Changing a nanobody against a RES family NAD+ phosphorylase

A tryptophan, set in a helix with an arginine and an aspartate close by, marks the site that this nanobody faces. The target is a RES family NAD+ phosphorylase from Betaproteobacteria, possibly a single domain of it. All structures are predictions, and each effect on binding is judged by computation, without measurement.

Target sequence: MTAGKAPGITVWRIAKHTPEFSADDLSGGGAKKTGGRWNSKGRSVLYASASIALATLETLAHLGDSIAVRNAFLVRIDIALAVWERRSRLTPADLDPAWLAEPAGSATIAQGDRWLDSAVAAVLEVPSAIVPEESDLLINPAHADVRLIRASVARRFIYDPRP

Starting nanobody: QVQLVESGGGLVQPGGSLRLSCAASGFTFSDYAMNWYRQVPGQGLEWVTSIPSDGSTYYADSVKGRFTVSRDNPKSTVSLQMNSLKPEDTGVYYCMALHESRIGNEHWGQGTQVTVSS

Here is the predicted structure of the unmutated complex.
């Protein structure tokens, strides 16, 4: 019997296995500990990117040192089409002009926190701070639709930095 | 033209109950998640509860089991039943509407005072 594969969207993340979380964990525990551009510390959320190349750029931009990308995995995240179609969105037109600040400013954090609190959708599409024409995704692990999102390790992440 | 009007606040003794209501107008109510926030004296806004358009309910740990949120889409209202009230529940309670697909679009009420004191 062929189980029907519902059409869906694949998004991507680069993550490590840690003692607390597998690389394909969907709990958002890492971002809960550190906070992020779109969440305060203490708020569970999972970050992903619309493409592997964007996920790679996001990873390299945060490390600063190309050699530090070791023992990481490319994680495939499959989102059921119905969940994707119900996603929330922010565009640059919806954002404070300073939304690209480093470190992240309070406005994007507050918007993300209110989205998490409101539980309006399992997925929020936001502009990437690195490539604003492209999207990053937030996944709210507390939303019931997360049961229709699956994560798996696709392969070890390998990046060959050229000096 | 967009309005959110909270009502039902007041003074109540510890262990008492209050029911807050929020009447919405000027937007398509069923496109919005409805939220209750509170401002506790000397603190920032604290999230209390949310009820998206599908009727699922979510609560802050501090209010679970004591508070119940509900919405009536035909009447464009959201209600918050608050039982077993404690002094730490004292604050200004705000209704907030967040558009489910375009989350940069949110509306806030002016708030209603709840005071829990003997």
């Amino acid at each position: 019997m062929t189980a029907g594969k519902a059409p869906g969207i694949t998004v991507w993340r680069i993550a490590k296995h840690t003692p607390e979380f597998s690389a394909d964990d969907l709990s958002g525990g890492g971002a809960k500990k550190t906070g992020g551009r779109w969440n305060s510390k203490g708020r569970s959320v999972l970050y992903a990117s619309a493409s592997i190349a964007l996920a790679t750029l996001e990873t390299l931009a945060h490390l600063g040192d190309s050699i530090a990308v070791r023992n990481a995995f490319l994680v495939r995240i499959d989102i059921a089409l119905a969940v994707w179609e119900r996603r929330s969105r922010l565009t640059p037109a919806d954002l404070d002009p300073a939304w690209l600040a480093e470190p992240a400013g309070s406005a994007t954090i507050a918007q993300g926190d209110r989205w998490l609190d409101s539980a309006v959708a399992a997925v929020l599409e936001v502009p990437s701070a690195i490539v604003p024409e492209e999207s990053d995704l937030l996944i709210n692990p507390a939303h019931a639709d997360v049961r229709l999102i699956r994560a798996s390790v696709a392969r070890r992440f390998i990046y060959d930095p050229r000096p | 033209q967009v309005q959110l009007v909270e009502s039902g606040g007041g003074l109540v003794q510890p262990g008492g109950s209050l029911r807050l209501s929020c009447a919405a107008s000027g937007f398509t109510f069923s496109d919005y998640a409805m939220n209750w926030y509170r401002q506790v004296p000397g603190q920032g806004l604290e999230w209390v509860t949310s009820i998206p358009s599908d009727g699922s309910t979510y609560y802050a740990d501090s209010v679970k089991g004591r508070f119940t949120v509900s919405r009536d889409n035909p009447k464009s209202t959201v209600s918050l039943q608050m039982n077993s009230l404690k002094p730490e529940d004292t604050g200004v309670y705000y209704c907030m509407a967040l558009h489910e697909s375009r989350i940069g679009n949110e509306h806030w009420g002016q708030g209603t005072q709840v005071t829990v004191s003997s």

Numbering runs sequentially along each chain, with no antibody scheme. The tryptophan is target Trp115, and the site extends from its helix into the loop ending at target Val120 and across to the stretch around target Arg89. Each candidate is made from the running best, initially the starting nanobody, and compared with it.

1. Q: Binder Ser50 in CDR2 hydrogen-bonds to the backbone of target Asp117 and rests against target Ser118. What does S50D do? A: It is predicted to be strongly deleterious, and the model cannot place the nanobody reliably. A larger, negatively charged side chain probably sits badly beside an aspartate, and it cannot normally donate a hydrogen bond as serine does.

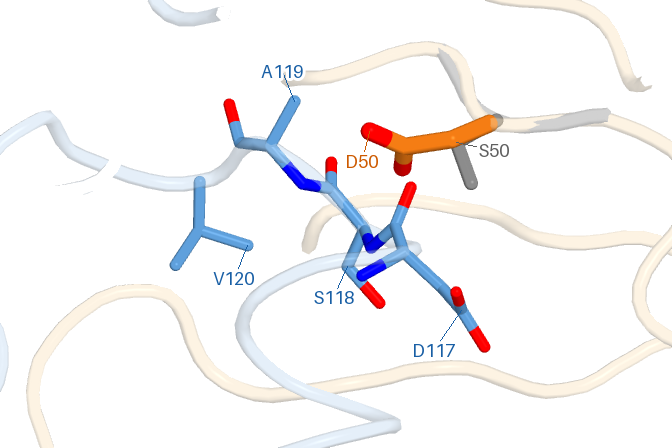
S50D, laid onto the earlier pose near target Asp117, Ser118, Ala119 and Val120, with the old side chain gray, the new one orange and target residues blue. Each close-up shows one of several predicted models, with close polar atoms joined by dashes; the text counts only contacts that most of the models share.

2. Q: In CDR3, Met96 and Glu106 both lie against target Arg114, Glu106 forming a salt bridge, while Ser101 pairs its backbone with that of target Arg89. How does M96E/S101D/E106Y fare? A: The modelled interface deteriorates sharply, leaving no trustworthy arrangement. Moving the acid from position 106 to 96 may fail to replace the salt bridge, but any of these changes could be responsible.

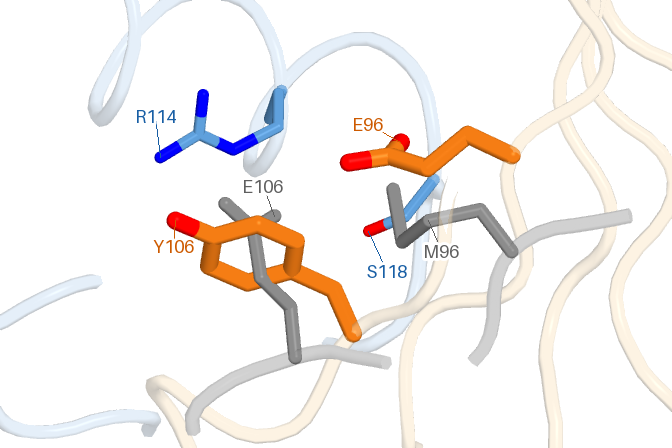
E106Y and M96E with target Arg114 and Ser118.

3. Q: Binder Leu98 in CDR3 only grazes target Arg114, Trp115, Ser118 and Val120. What follows from L98P? A: The change is predicted to impair binding severely, and no dependable complex emerges. Such light contacts hardly explain the loss. More likely proline, which restricts the backbone and lacks an amide hydrogen, disturbs the shape of CDR3.

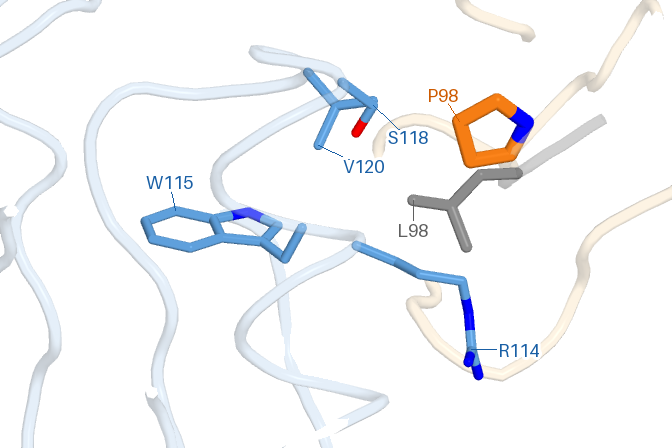
L98P with target Arg114, Trp115, Ser118 and Val120.

4. Q: Gly104 in CDR3 is just within reach of target Leu90, Asp94 and Gln111. What happens with G104F? A: This candidate is predicted to be deleterious. The ring does settle against Leu90 and Asp94, but neighbouring binder Ile103 loses its backbone hydrogen bond to target Arg89. Making room for phenylalanine seems to shift the loop, at a cost greater than the new contact is worth.

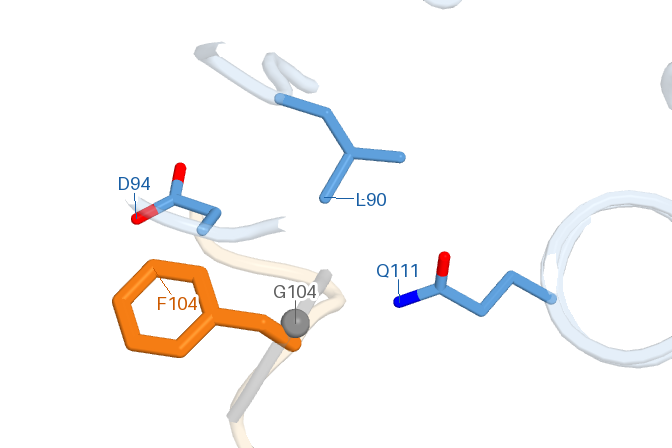
G104F with target Leu90, Asp94 and Gln111.

5. Q: Pro52 in CDR2 brushes target Ser118 and Ala119. What is the effect of P52V? A: It is predicted to be neutral, and the running best keeps proline. Valine makes the same faint contacts, presumably because it is similar in size and reaches little farther.

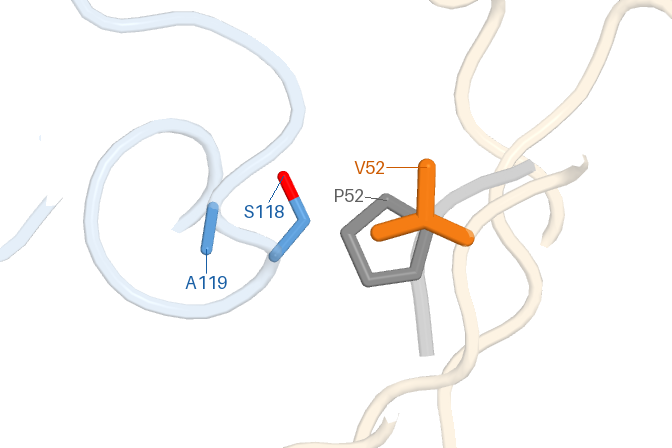
P52V with target Ser118 and Ala119.

6. Q: Binder Ser50 bonds to the backbone of target Asp117 and touches Ser118, while binder Pro52 and Leu98 skim the target nearby. What comes of S50T/P52T/L98V? A: The modelled interface deteriorates greatly. Thr50 still meets Ser118 but lacks the hydrogen bond, and neither Thr52 nor Val98 keeps a consistent contact. Binder Tyr37 also loses its hydrogen bond to Asp117, and Met96 leaves target Arg114. These beta-branched side chains may together unseat the nanobody, though their shares cannot be separated.

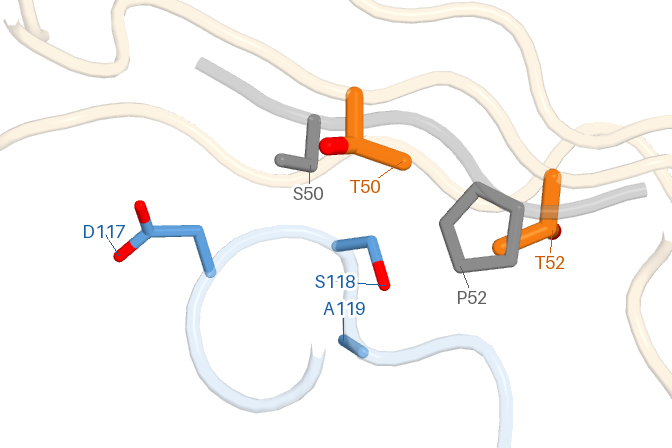
S50T and P52T with target Asp117, Ser118 and Ala119.

7. Q: Asn35 in CDR1 hydrogen-bonds to target Ser118. In CDR3, Glu100 lies against target Val120 and bonds through its backbone to target Ser88, and Glu106 pairs with target Arg114. How does N35E/E100T/E106D compare? A: Binding is predicted to be greatly impaired, with no convincing placement of the nanobody. Glu35 may bring negative charge too near target Asp117, and the shorter Thr100 and Asp106 may fall short of their partners, but none is tested alone.

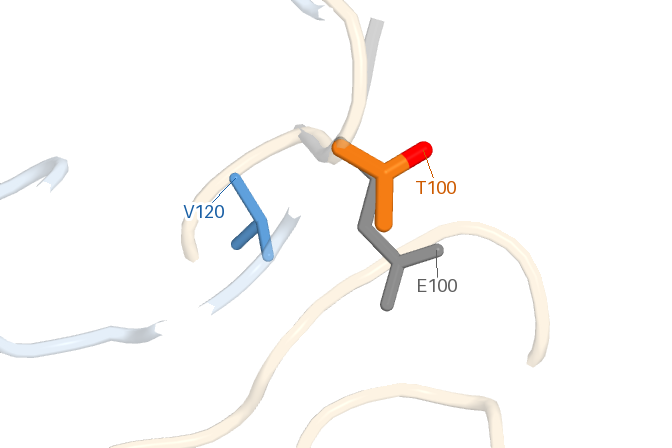
E100T, laid onto the earlier pose, with target Val120.

8. Q: Binder Ser101 meets target Arg89 backbone to backbone. Does S101N make a difference? A: Yes, it is predicted to be deleterious. Asn101 keeps that hydrogen bond and gains no new partner, so the contacts leave the decline unexplained.

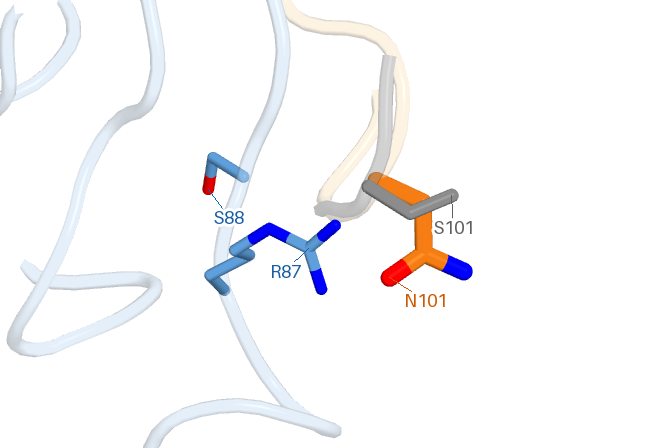
S101N with target Arg87 and Ser88.

9. Q: Binder Glu100 offers its backbone to target Ser88 and rests on target Val120. What does E100M bring? A: The modelled interface is essentially unchanged, and glutamate stays. Methionine preserves both interactions, which suggests that the negative charge matters little here and that another long, flexible side chain can cover the valine.

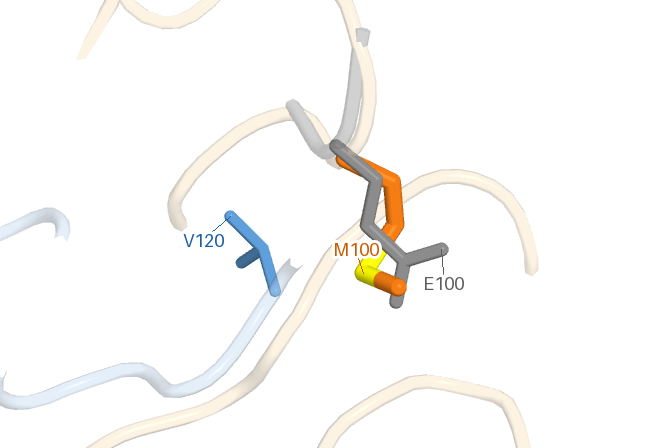
E100M with target Val120.

10. Q: Ala33 in CDR1 touches target Val120, Ser50 sits against target Ser118 and bonds to the Asp117 backbone, and Ser101 pairs with target Arg89. What is the result of A33N/S50V/S101Q? A: The combination is predicted to be highly deleterious, and the nanobody's position becomes uncertain. Every change adds bulk, and Val50 also gives up a hydroxyl. Crowding near Ser118 and Val120 is plausible, although no single change can be blamed.

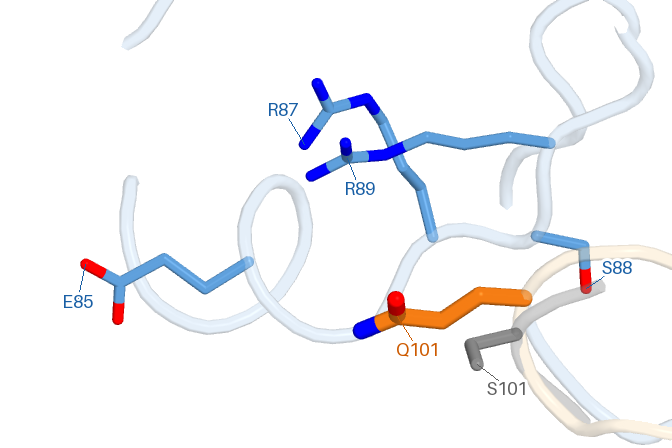
S101Q with target Glu85, Arg87, Ser88 and Arg89.

11. Q: Binder Ser50 has its hydrogen bond to target Asp117 and its contact with Ser118. How does S50I, on its own, turn out? A: The modelled interface deteriorates drastically, and no credible complex is found. Since a hydrophobic replacement fares as poorly as an acidic one, limited space is the simplest inference. That also fits the candidates containing Thr50 and Val50.

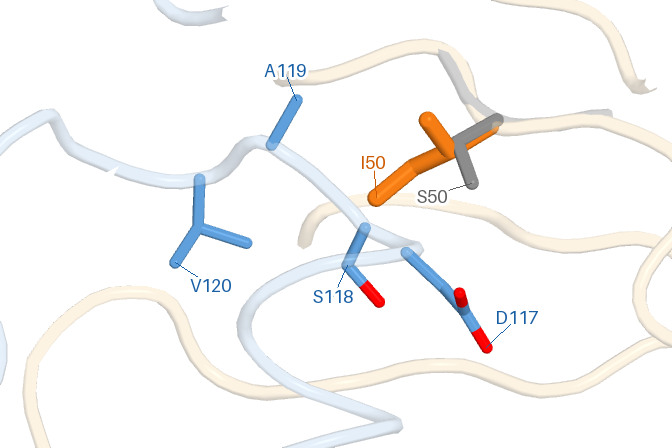
S50I, laid onto the earlier pose, with target Asp117, Ser118, Ala119 and Val120.

12. Q: Binder Ser101 holds target Arg89 through its backbone. What does S101R do there? A: It is predicted to improve binding, and this candidate becomes the running best. Arg101 retains the backbone bond and also lies along target Arg86. Despite the like charges, arginines can rest together through their long chains or flat ends, so the gain probably comes from a reach that serine and asparagine lack.

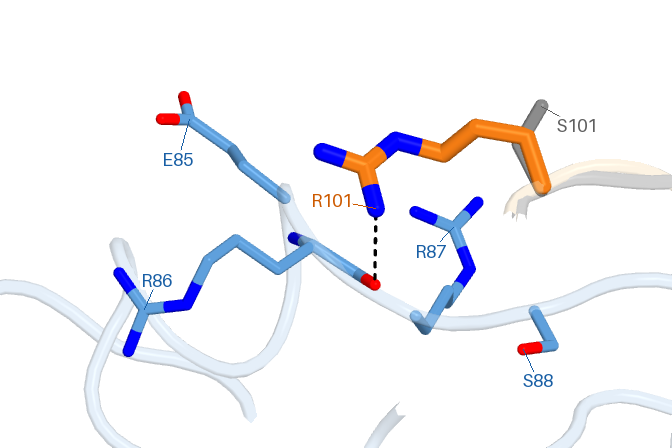
S101R with target Glu85, Arg86, Arg87 and Ser88.

13. Q: Binder Glu100 contacts target Ser88 and Val120, and Arg101 contacts target Arg86 and Arg89. Binder Ile103 bonds to the Arg89 backbone and nestles among target Leu90, Trp115 and Leu124. What about E100Y/R101N/I103K? A: A large loss of binding is predicted, with no reliable model of the complex. Lysine would put a charge into a hydrophobic patch, making it a likely contributor. However, Asn101 is already unfavorable alone, and the effect of Tyr100 is unknown.

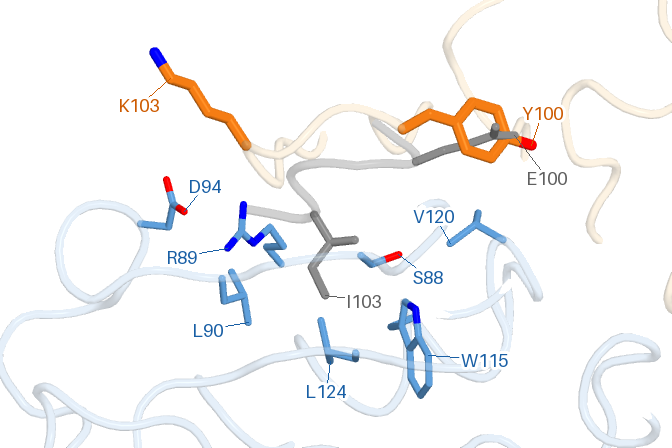
I103K and E100Y, laid onto the earlier pose, with target Ser88, Arg89, Leu90, Asp94, Trp115, Val120 and Leu124.

14. Q: Binder Asn35 hydrogen-bonds to target Ser118, Tyr58 in CDR2 leans on target Ala119, and Leu98 lightly touches the Trp115 helix. Where does N35Y/Y58F/L98I lead? A: It is predicted to be strongly deleterious. Tyr35 touches and hydrogen-bonds to Ser118 and Arg114, the latter at its backbone, while Phe58 meets Ser118 and Ala119 and Ile98 reaches Arg114. Yet in the binder framework, Tyr37 loses its hold on target Asp117 and Trp108 parts from Arg114. The new contacts may be displacing more useful ones.

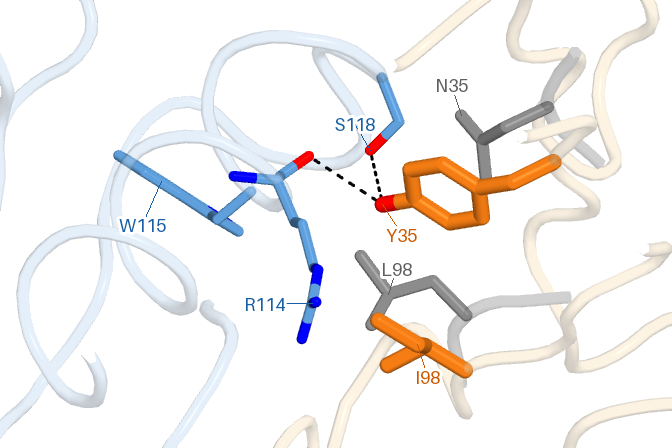
N35Y and L98I with target Arg114, Trp115 and Ser118.

15. Q: Binder Arg101 lies along target Arg86 and shares a backbone bond with target Arg89. How does R101Y fare? A: The modelled interface deteriorates markedly. Tyrosine keeps the backbone bond, rests against Arg89 and adds a hydrogen bond to it, but no longer lies on Arg86. That loss may matter, although the contacts do not account for so large a decline.

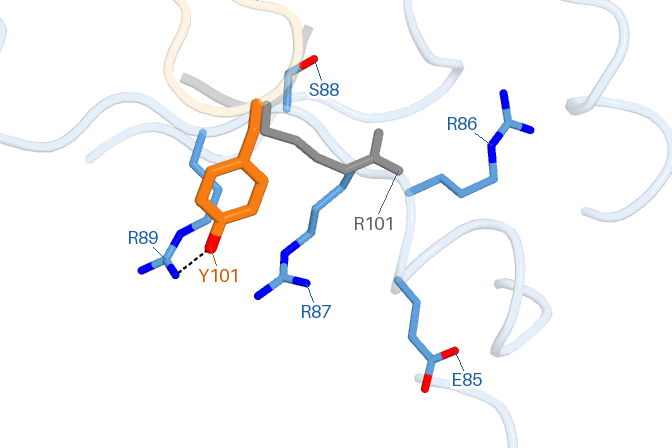
R101Y with target Glu85, Arg86, Arg87, Ser88 and Arg89.

16. Q: Binder Tyr58 rests its ring on target Ala119. What follows from Y58R? A: The change is predicted to be beneficial and joins Arg101 in the running best. Arg58 still covers Ala119 and now hydrogen-bonds to the backbones of target Leu116 and Asp117, though binder Tyr37 no longer presses against Asp117. Carbonyls exposed at the end of a helix suit a positive hydrogen-bond donor, which probably explains the gain.

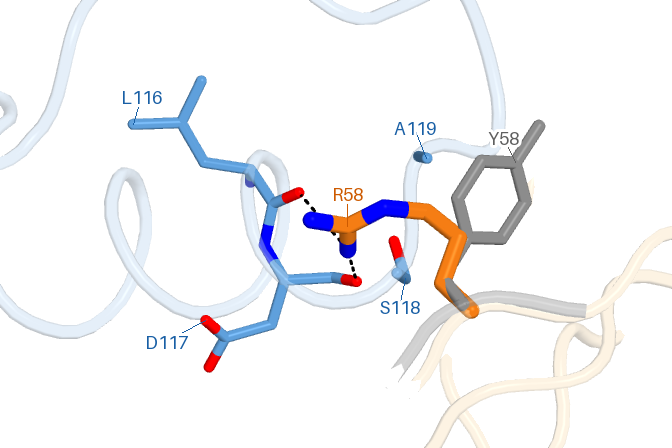
Y58R with target Leu116, Asp117, Ser118 and Ala119.

17. Q: In CDR2, Pro52 skims target Ser118 and Ala119, and Ser56 has no lasting contact. Binder Gly104 grazes target Leu90, Asp94 and Gln111. What comes of P52L/S56T/G104A? A: The modelled interface improves, and all these changes are carried forward. Leu52 reaches target Val120 and Ala104 meets Asp94, while Thr56 remains clear of the target. Binder Ser50 loses its bond to the Asp117 backbone, and Arg58 its bond to Leu116. Leucine may reach where valine cannot, and alanine may fit where phenylalanine crowds, but the credit belongs to the combination.

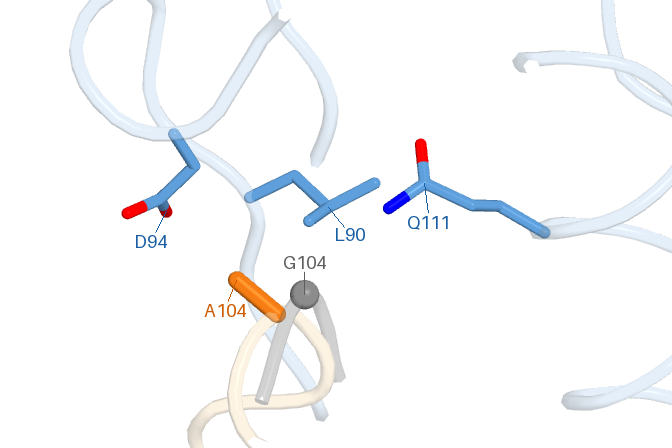
G104A with target Leu90, Asp94 and Gln111.

This last candidate is the best overall. It carries P52L/S56T/Y58R/S101R/G104A, has a confidently modelled interface, and is predicted to bind far better than the starting nanobody.

Final nanobody: QVQLVESGGGLVQPGGSLRLSCAASGFTFSDYAMNWYRQVPGQGLEWVTSILSDGTTRYADSVKGRFTVSRDNPKSTVSLQMNSLKPEDTGVYYCMALHERRIANEHWGQGTQVTVSS

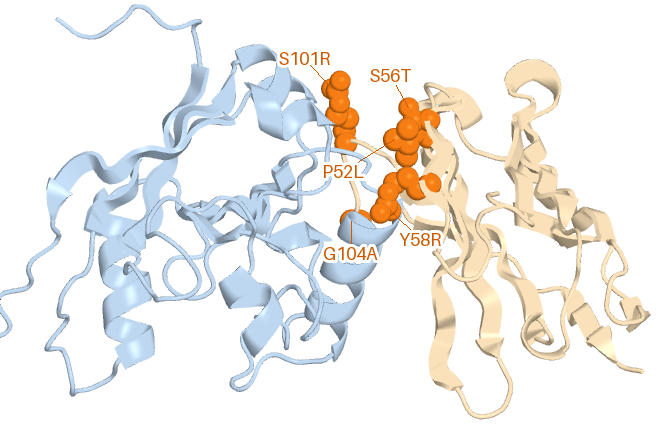
The whole final complex, with the target pale blue, the binder pale orange and the side chains that differ from the start as orange spheres.

What does this target want from a binder? The predictions favor a CDR3 whose backbone bonds to target Ser88 and Arg89 through positions 100, 101 and 103, with hydrophobic Ile103 among target Leu90, Trp115 and Leu124. Glutamate or methionine serves at 100, over target Val120. Arginine is preferred at 101, where it follows target Arg86 and, in the final model, bonds to the backbone of target Glu85.

Along the helix, the favored design surrounds target Arg114 with Met96, Trp108 and the acidic Glu106. It meets target Asp117 with Tyr37, Trp47 and the positive Arg58. Serine remains the choice at 50, apparently for its small size, since its hydrogen bond is absent from the final model. Leu52 and Ala104 add modest nonpolar contacts, though they are supported only as part of a combination.

The predictions argue against larger residues at 50, proline at 98, asparagine or tyrosine at 101 and phenylalanine at 104. Less directly, they discourage a charge at 103 and glutamate or tyrosine at 35. They favor added contacts that preserve the backbone pairing with target Arg89 and the framework's hydrogen bond to target Asp117.